Student: An exposed phenylalanine sits in our site on the target, a DUF6508 domain-containing protein from Pseudomonadota. How does the nanobody meet it?

Target: MRETEPNITDFDELLSYLPLLYASDFKPIRRWHGLKENDNLFCPHAEYEDIVIKFFETVARECWVDYVYSVKNVDKIIHDPQSIACATLGEIRALLTWCERGERFGDGHWGGVIEKGLVRNILLRLRELHPHGAQQDRR

Starting nanobody: EVQLVESGGGLVQPGGSLRLSCVGSGRFSNIYSTGWYRQAPGQEPEFLARIRLDGFTFYADSVKGRFTISRDLAKSTVYLQMDYLKPEDTAVYYCNAAFLETGEKAWGQGTQVTVSS

Predicted complex (target, then binder):
């Protein structure tokens, strides 16, 4: 059972990354490194720009993590931009969790999901789901 | 333990094509993702492409449009199709895999690709 839901401040914080991650000429991976052990190539890893690291740290917070996550829940929608555009908040949390956890199984995954536009599509849908929160009497 | 074996490297002329294979012995169905990397002498390693079990693919900018990663689950094989090869593609090419159950990673021994007229 989820113990927290994202509030307006959580939405605003996560959405603040949209223009940063998709700024002109932004590249999420600064460089690639390899660690040689016993003269063999092992453990290539991506060195990410700081904003990418901060974004995925935000995604990993309790209010965004889908604790019932399974890969099969995501498979139906991850490959279909229209399905993402119609996703529920719960499905968005599953997609974010899929994006964050994928780095554990493939170096460069975070860069790939940003560059492929998946993170953009998720955040655009999240913006549509933004609660028109607490009283914002503009006067 | 799972072993990965790369094959398909060789000498090719500029503009030519090669298809590399990465074959996993044993429990290929447990592989969550497979990636291709290369390293030329005196250079840092370079990520090229990755395919995940769910079919999601990623490519480095340096090879987009020229290289294609794919897999054949029945043959426990991941392929890297390399088209329009250039001399700067000369390197040893490695595959790796990450496994679903353990999160362990395995590497192949490498296969040499040489692009030269």
């Amino acid at each position: 059972m989820r113990e927290t839901e994202p509030n307006i401040t959580d939405f605003d914080e996560l959405l603040s990354y949209l223009p940063l991650l998709y700024a002109s000429d932004f590249k999420p991976i600064r460089r690639w490194h390899g660690l040689k052990e016993n003269d063999n190539l092992f453990c290539p890893h991506a060195e990410y720009e700081d904003i990418v690291i901060k974004f995925f740290e935000t995604v990993a917070r309790e209010c965004w993590v889908d604790y019932v996550y399974s890969v099969k829940n995501v498979d139906k929608i991850i490959h279909d931009p229209q399905s993402i555009a119609c996703a529920t908040l719960g499905e968005i949390r599953a997609l974010l969790t899929w994006c964050e956890r994928g780095e554990r199984f493939g170096d460069g995954h975070w860069g790939g999901v940003i560059e492929k536009g998946l993170v953009r599509n998720i955040l655009l849908r999240l913006r549509e789901l933004h609660p028109h929160g607490a009283q914002q009497d503009r006067r | 333990e799972v072993q990965l074996v790369e094959s398909g490297g060789g000498l090719v002329q500029p503009g030519g094509s090669l298809r590399l294979s990465c074959v996993g012995s044993g429990r290929f169905s447990n592989i969550y993702s497979t990636g291709w990397y290369r390293q030329a002498p005196g250079q840092e390693p370079e990520f090229l492409a990755r395919i995940r079990l769910d079919g999601f693919t990623f490519y480095a900018d340096s090879v987009k449009g020229r290289f294609t990663i794919s897999r054949d689950l029945a043959k426990s094989t991941v392929y890297l199709q390399m088209d329009y090869l250039k001399p700067e593609d000369t390197a040893v090419y490695y595959c790796n895999a990450a496994f679903l159950e353990t999160g362990e990673k395995a590497w192949g021994q490498g296969t040499q690709v040489t692009v030269s007229s």

Tutor: That ring, target F105, touches binder Y32 in CDR1 and A98 in CDR3, numbering each chain sequentially. CDR2 lies against target W98, and the framework covers target W32. Every structure and binding effect here is computed, not measured.

Student: What about R to N at position 50 of the binder, with F to A at position 56?

Tutor: R50 touches target G106 and hydrogen-bonds to the D107 backbone; F56 nestles among target I78, H79, W98, K116 and L118. The mutant scores far below the start, with no reliable pose. Shortening both side chains probably sacrifices too much contact.

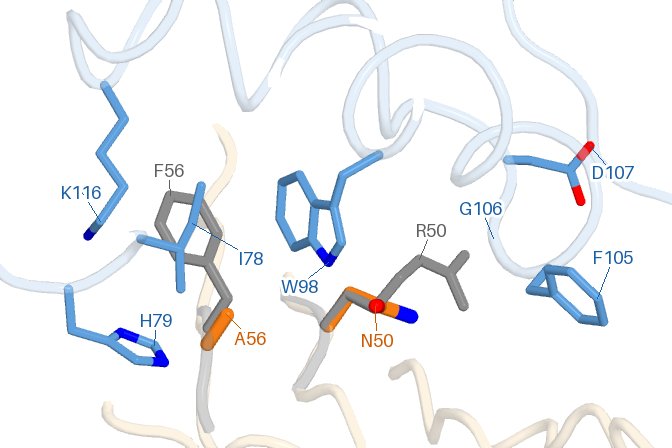
R to N at position 50 and F to A at position 56, overlaid on the starting pose near target W98 and D107, with old side chains gray, new ones orange and target residues blue. These views use one predicted model apiece and draw its polar contacts as dashes; the description keeps to bonds found in a majority of the models.

Student: And F to Y at position 56, with T to I at position 57?

Tutor: F56 fills that pocket, while T57 grazes target K116. Predicted binding is stronger, making this the current lead. Y56 keeps the same neighbors, and the I57 backbone hydrogen-bonds to target K116. That bond may help, though neither mutation is tested alone.

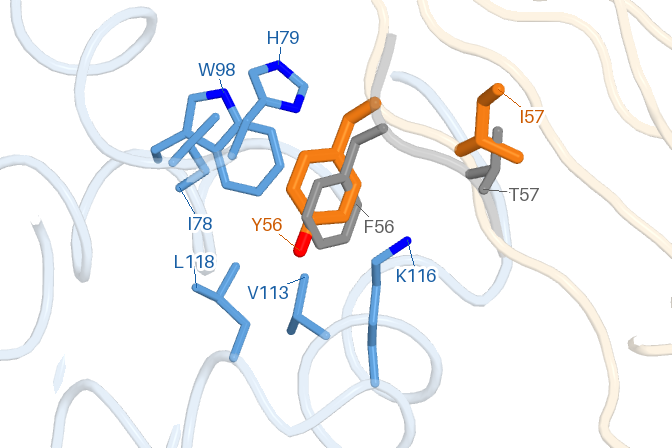
F to Y at position 56 and T to I at position 57, near target W98 and K116.

Student: What of R to F at position 50 and F to D at position 58?

Tutor: R50 rests on target G106, and F58 on target H109, G112 and V113. The pair is computed to be very unfavorable, leaving the pose uncertain. Removing a positive charge and adding a negative one may suit the surroundings of target D107 poorly.

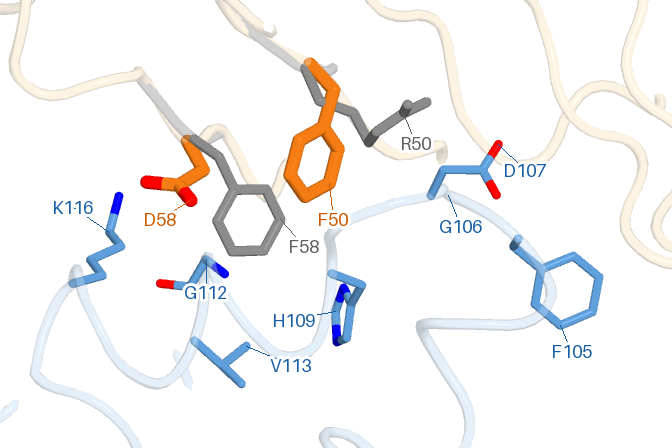
R to F at position 50 and F to D at position 58, overlaid on the lead's pose near target G106 and H109.

Student: How about D to F at position 54 with F to V at position 99?

Tutor: D54 hydrogen-bonds to target W98, close to the like-charged D75; F99 brushes target F105. Predicted binding is much weaker, with no dependable placement. Losing a polar contact may outweigh any relief from repulsion.

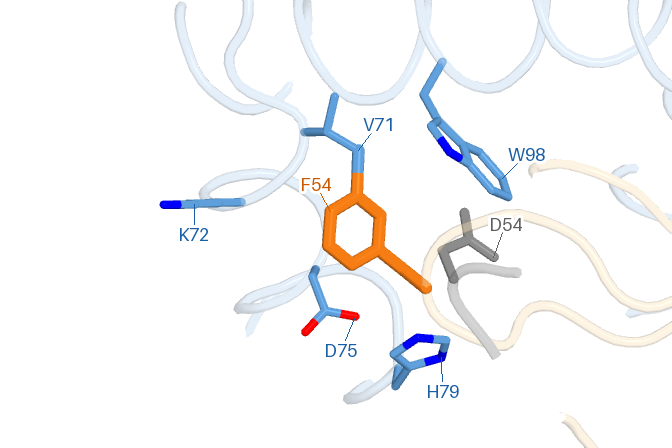
D to F at position 54, near target D75, H79 and W98.

Student: Suppose F to V at position 99 comes with G to E at position 103?

Tutor: F99 has only that glancing contact, and G103 no steady one. This scores above the current lead and replaces it. V99 stays peripheral, while binder E103 lies against target R104 and F105, forming a salt bridge with R104 that plausibly explains the gain. Position 54 now looks the likelier cause of the previous loss.

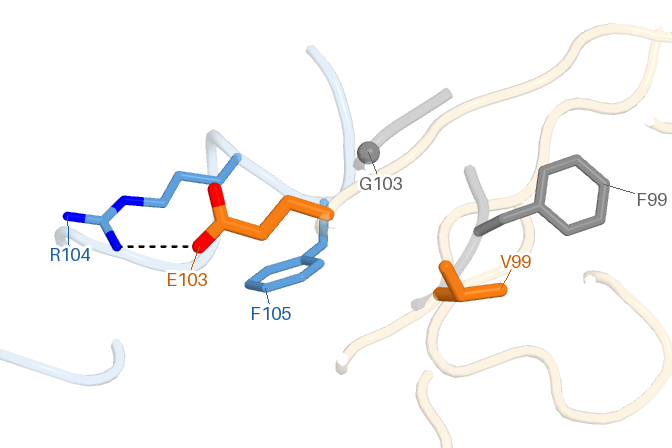
F to V at position 99 and G to E at position 103, near target R104 and F105.

Student: And D to F at position 54 with F to N at position 58?

Tutor: D54 touches target I78 and hydrogen-bonds to W98 and, through its own backbone, H79. F58 covers target H109, G112, V113 and K116. The mutant scores far below the current lead and has no trustworthy pose. Both mutants with F54 fare badly, suggesting its ring fits poorly.

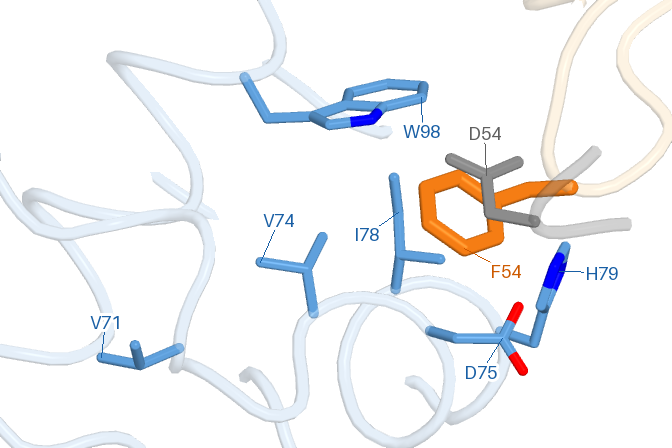
D to F at position 54, beside target D75, I78 and H79.

Student: What happens with Y to K at position 56 and A to D at position 98?

Tutor: Y56 occupies the pocket by target W98, and binder A98 meets target F105. Predicted binding is far weaker, and the pose is unresolved. Both mutations bring charge to largely nonpolar contacts, where shedding water is probably costly.

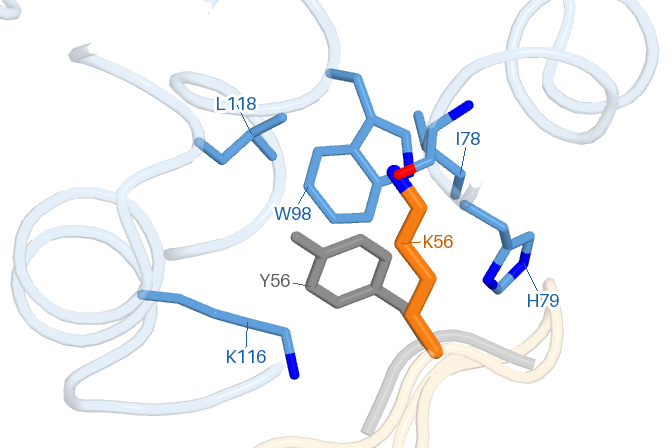
Y to K at position 56, overlaid on the lead's pose near target I78, W98 and K116.

Student: What about F to N at position 58 with E to H at position 103?

Tutor: F58 lies along the target helix around G112; binder E103 pairs with target R104. This is computed to be strongly unfavorable, without a credible pose. Losing the charge pair could matter, but the two effects cannot be separated.

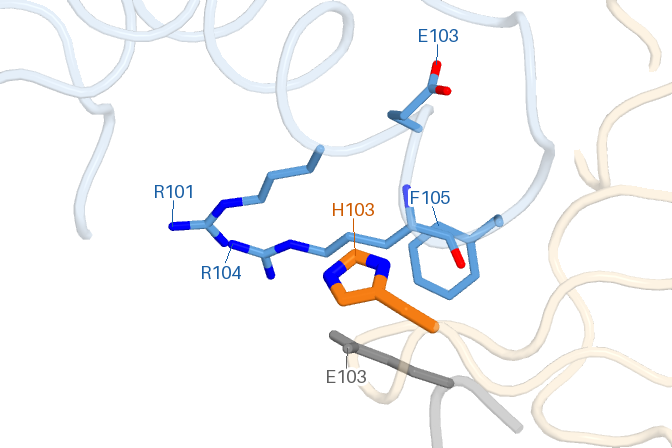
E to H at position 103, overlaid on the lead's pose near target R104 and F105.

Student: And Y to F at position 32, plus R to L at position 50?

Tutor: Y32 touches target F105; R50 hydrogen-bonds to that residue's backbone and contacts target G106. The mutant scores far below the current lead, with no clear placement. Leucine cannot reproduce arginine's side-chain hydrogen bonds, and all three replacements tried lack its charge and reach, which may be the common problem.

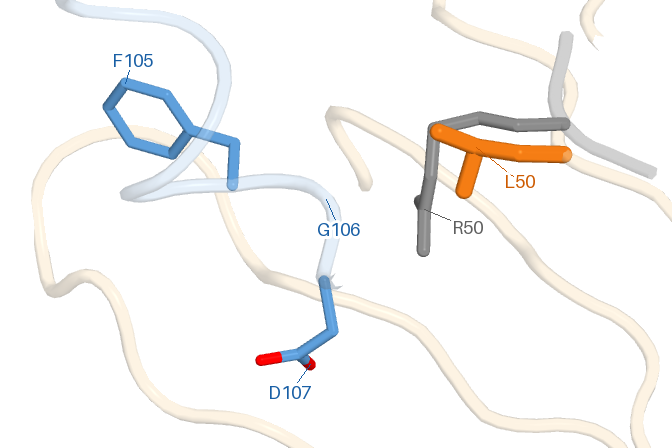
R to L at position 50, near target F105, G106 and D107.

Student: How do L to G at position 53 and G to N at position 55 fare?

Tutor: L53 has no lasting target contact, and G55 skims target H79. The pair is computed to be favorable and becomes the current lead. Neither position gains contacts, although binder E44 adds a hydrogen bond to the target W32 backbone. The local contacts don't explain the improvement.

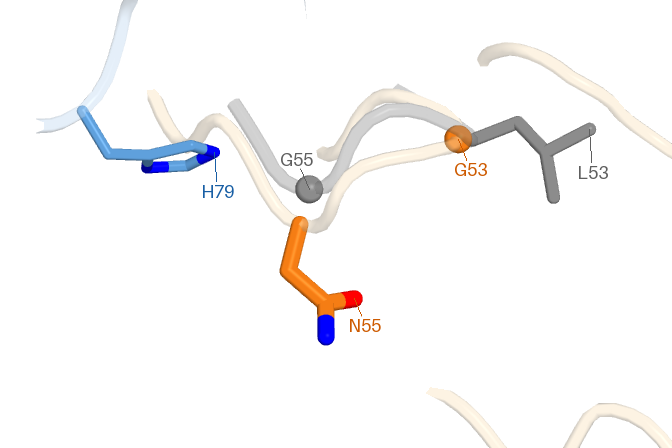
L to G at position 53 and G to N at position 55, near target H79.

Student: What of R to D at position 52 with L to Y at position 100?

Tutor: R52 leans on target W98 and H109, and L100 on target F105. Predicted binding is weaker. D52 keeps both neighbors and hydrogen-bonds to H109, while Y100 also reaches target V71. However, binder S33 loses its bond to the target F105 backbone, which may outweigh those additions.

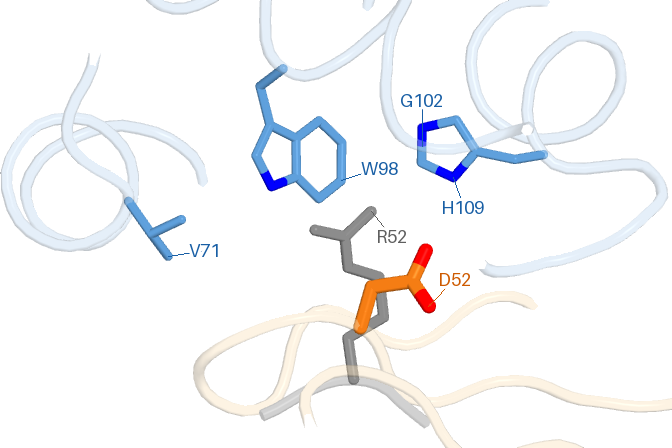
R to D at position 52, near target W98 and H109.

Student: And Y to L at position 56 with E to L at position 103?

Tutor: Y56 contacts target I78, H79, W98 and K116; binder E103 contacts target R104 and F105. This scores far below the current lead, and no pose is convincing. Leucine cannot form the salt bridge, a likely part of the cost.

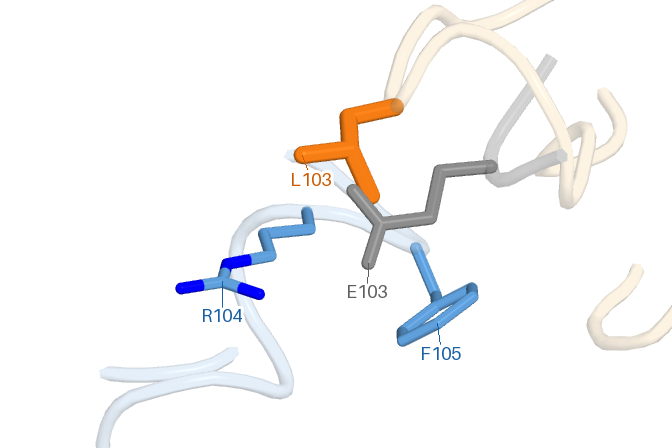
E to L at position 103, overlaid on the lead's pose near target R104 and F105.

Student: How about Y to H at position 56 and V to S at position 99?

Tutor: Y56 sits in its pocket, while V99 hardly reaches target F105. Predicted binding is much weaker. H56 retains target H79, W98 and K116 but loses I78, and S99 remains marginal. A smaller, more polar ring may fill the pocket less well.

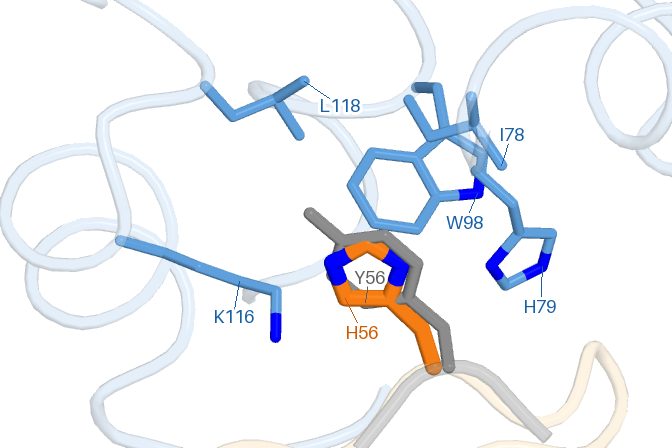
Y to H at position 56, near target I78, H79 and W98.

Student: What follows from D to R at position 54 and K to W at position 105?

Tutor: D54 sits against target D75, its backbone bonded to target H79; binder K105 forms a salt bridge with target D107. The combination is computed to be very unfavorable, with an uncertain pose. Arginine might complement D75, but added bulk or the lost bridge probably dominates.

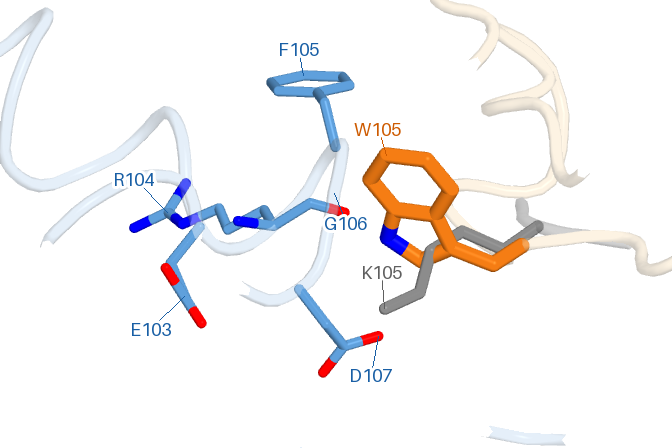
K to W at position 105, near target F105 and D107.

Student: And E to D at position 103 with K to M at position 105?

Tutor: These binder residues bridge to target R104 and D107, respectively. The mutant scores far below the current lead and cannot be placed reliably. Aspartate has less reach and methionine no charge, so both bridges may suffer.

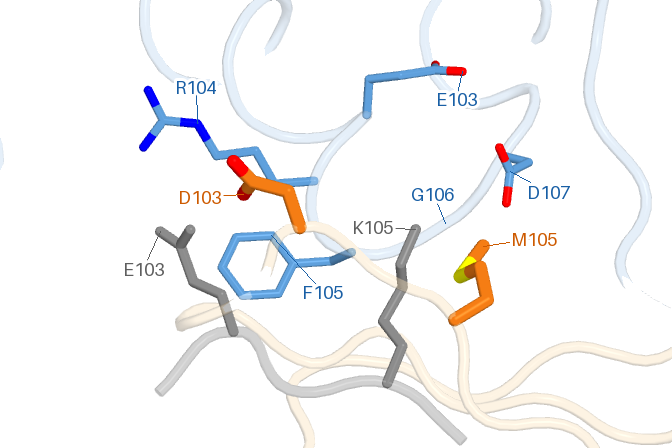
E to D at position 103 and K to M at position 105, overlaid on the lead's pose near target R104 and D107.

Student: What about Y to S at position 32 with Y to L at position 56?

Tutor: Y32 touches target V71 and F105, and Y56 the pocket around target W98. Predicted binding is far weaker, with no settled pose. Removing two aromatic rings probably loosens both patches.

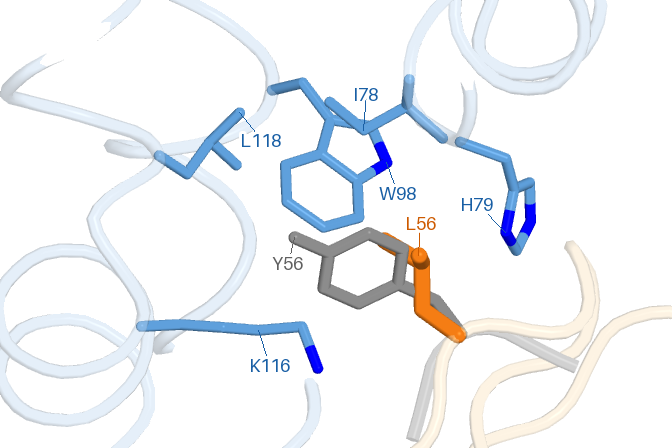
Y to L at position 56, overlaid on the lead's pose near target I78 and W98.

Student: Suppose Y to L at position 56 accompanies S to V at position 33?

Tutor: Y56 has those same pocket contacts; S33 touches target F105 and hydrogen-bonds to its backbone. This scores below the current lead. L56 keeps the pocket contacts and V33 still touches F105, but binder positions 33 and 50 lose their bonds to its backbone, R50 switching to target D107. The missing serine hydroxyl may contribute. Since leucine can occupy the pocket, its earlier partner mutations probably deepen those larger losses.

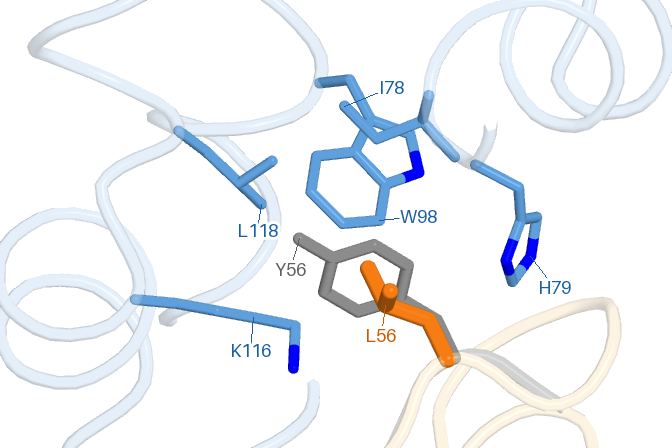
Y to L at position 56, among target I78, H79, W98 and K116.

Student: And R to M at position 52 with F to N at position 58?

Tutor: R52 touches target W98 and H109; F58 spans target H109, G112, V113 and K116. Predicted binding is stronger, and this becomes the current lead. M52 keeps both neighbors and adds target G102 and F105, while N58 retains only G112. Binder Y32 gains a hydrogen bond to target W98. Flexible, uncharged methionine plausibly suits this aromatic patch. N58 is tolerated here, so it need not explain the earlier losses that include it.

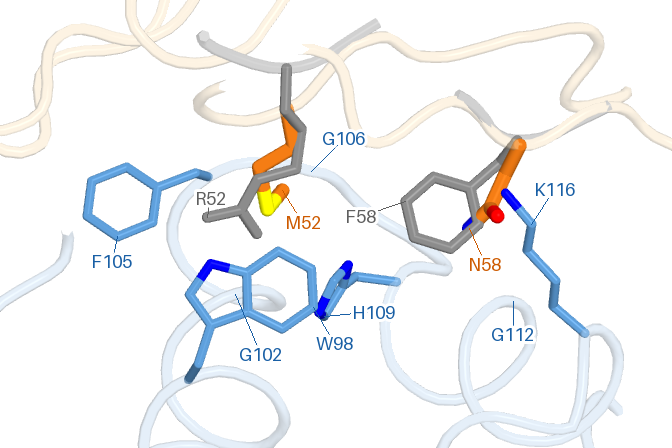
R to M at position 52 and F to N at position 58, near target W98, F105, H109 and G112.

Student: Which design comes out best overall?

Tutor: That one, which scores far above the start and has a confidently predicted interface. It carries M52, G53, N55, Y56, I57, N58, V99 and E103.

Final nanobody: EVQLVESGGGLVQPGGSLRLSCVGSGRFSNIYSTGWYRQAPGQEPEFLARIMGDNYINYADSVKGRFTISRDLAKSTVYLQMDYLKPEDTAVYYCNAAVLETEEKAWGQGTQVTVSS

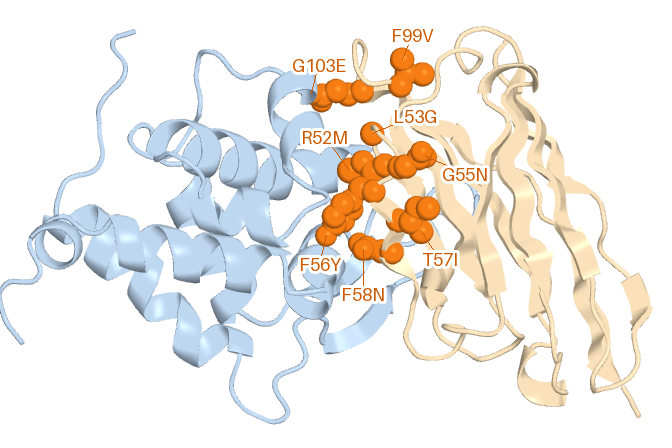
The whole final complex, with the target pale blue, the binder pale orange and side chains that differ from the start as orange spheres.

Student: So what does this target want from a binder?

Tutor: The mutations come in pairs, so individual preferences are inferences. The predictions favor surrounding target F105 with binder Y32, M52, A98 and L100, while S33 and R50 hydrogen-bond to the target backbone at F105 and D107. They favor a large aromatic at binder position 56, in the pocket by target I78 and W98, and long charged side chains, E103 and K105, opposite target R104 and D107. Framework residues Y37, P45, F47 and W107 cover the patch around target W32 and P44, though no mutant probes them.

The predictions argue against bulk at binder position 54, replacing R50, shrinking the ring at 56, putting charge at 56 and 98, or giving up the salt bridges.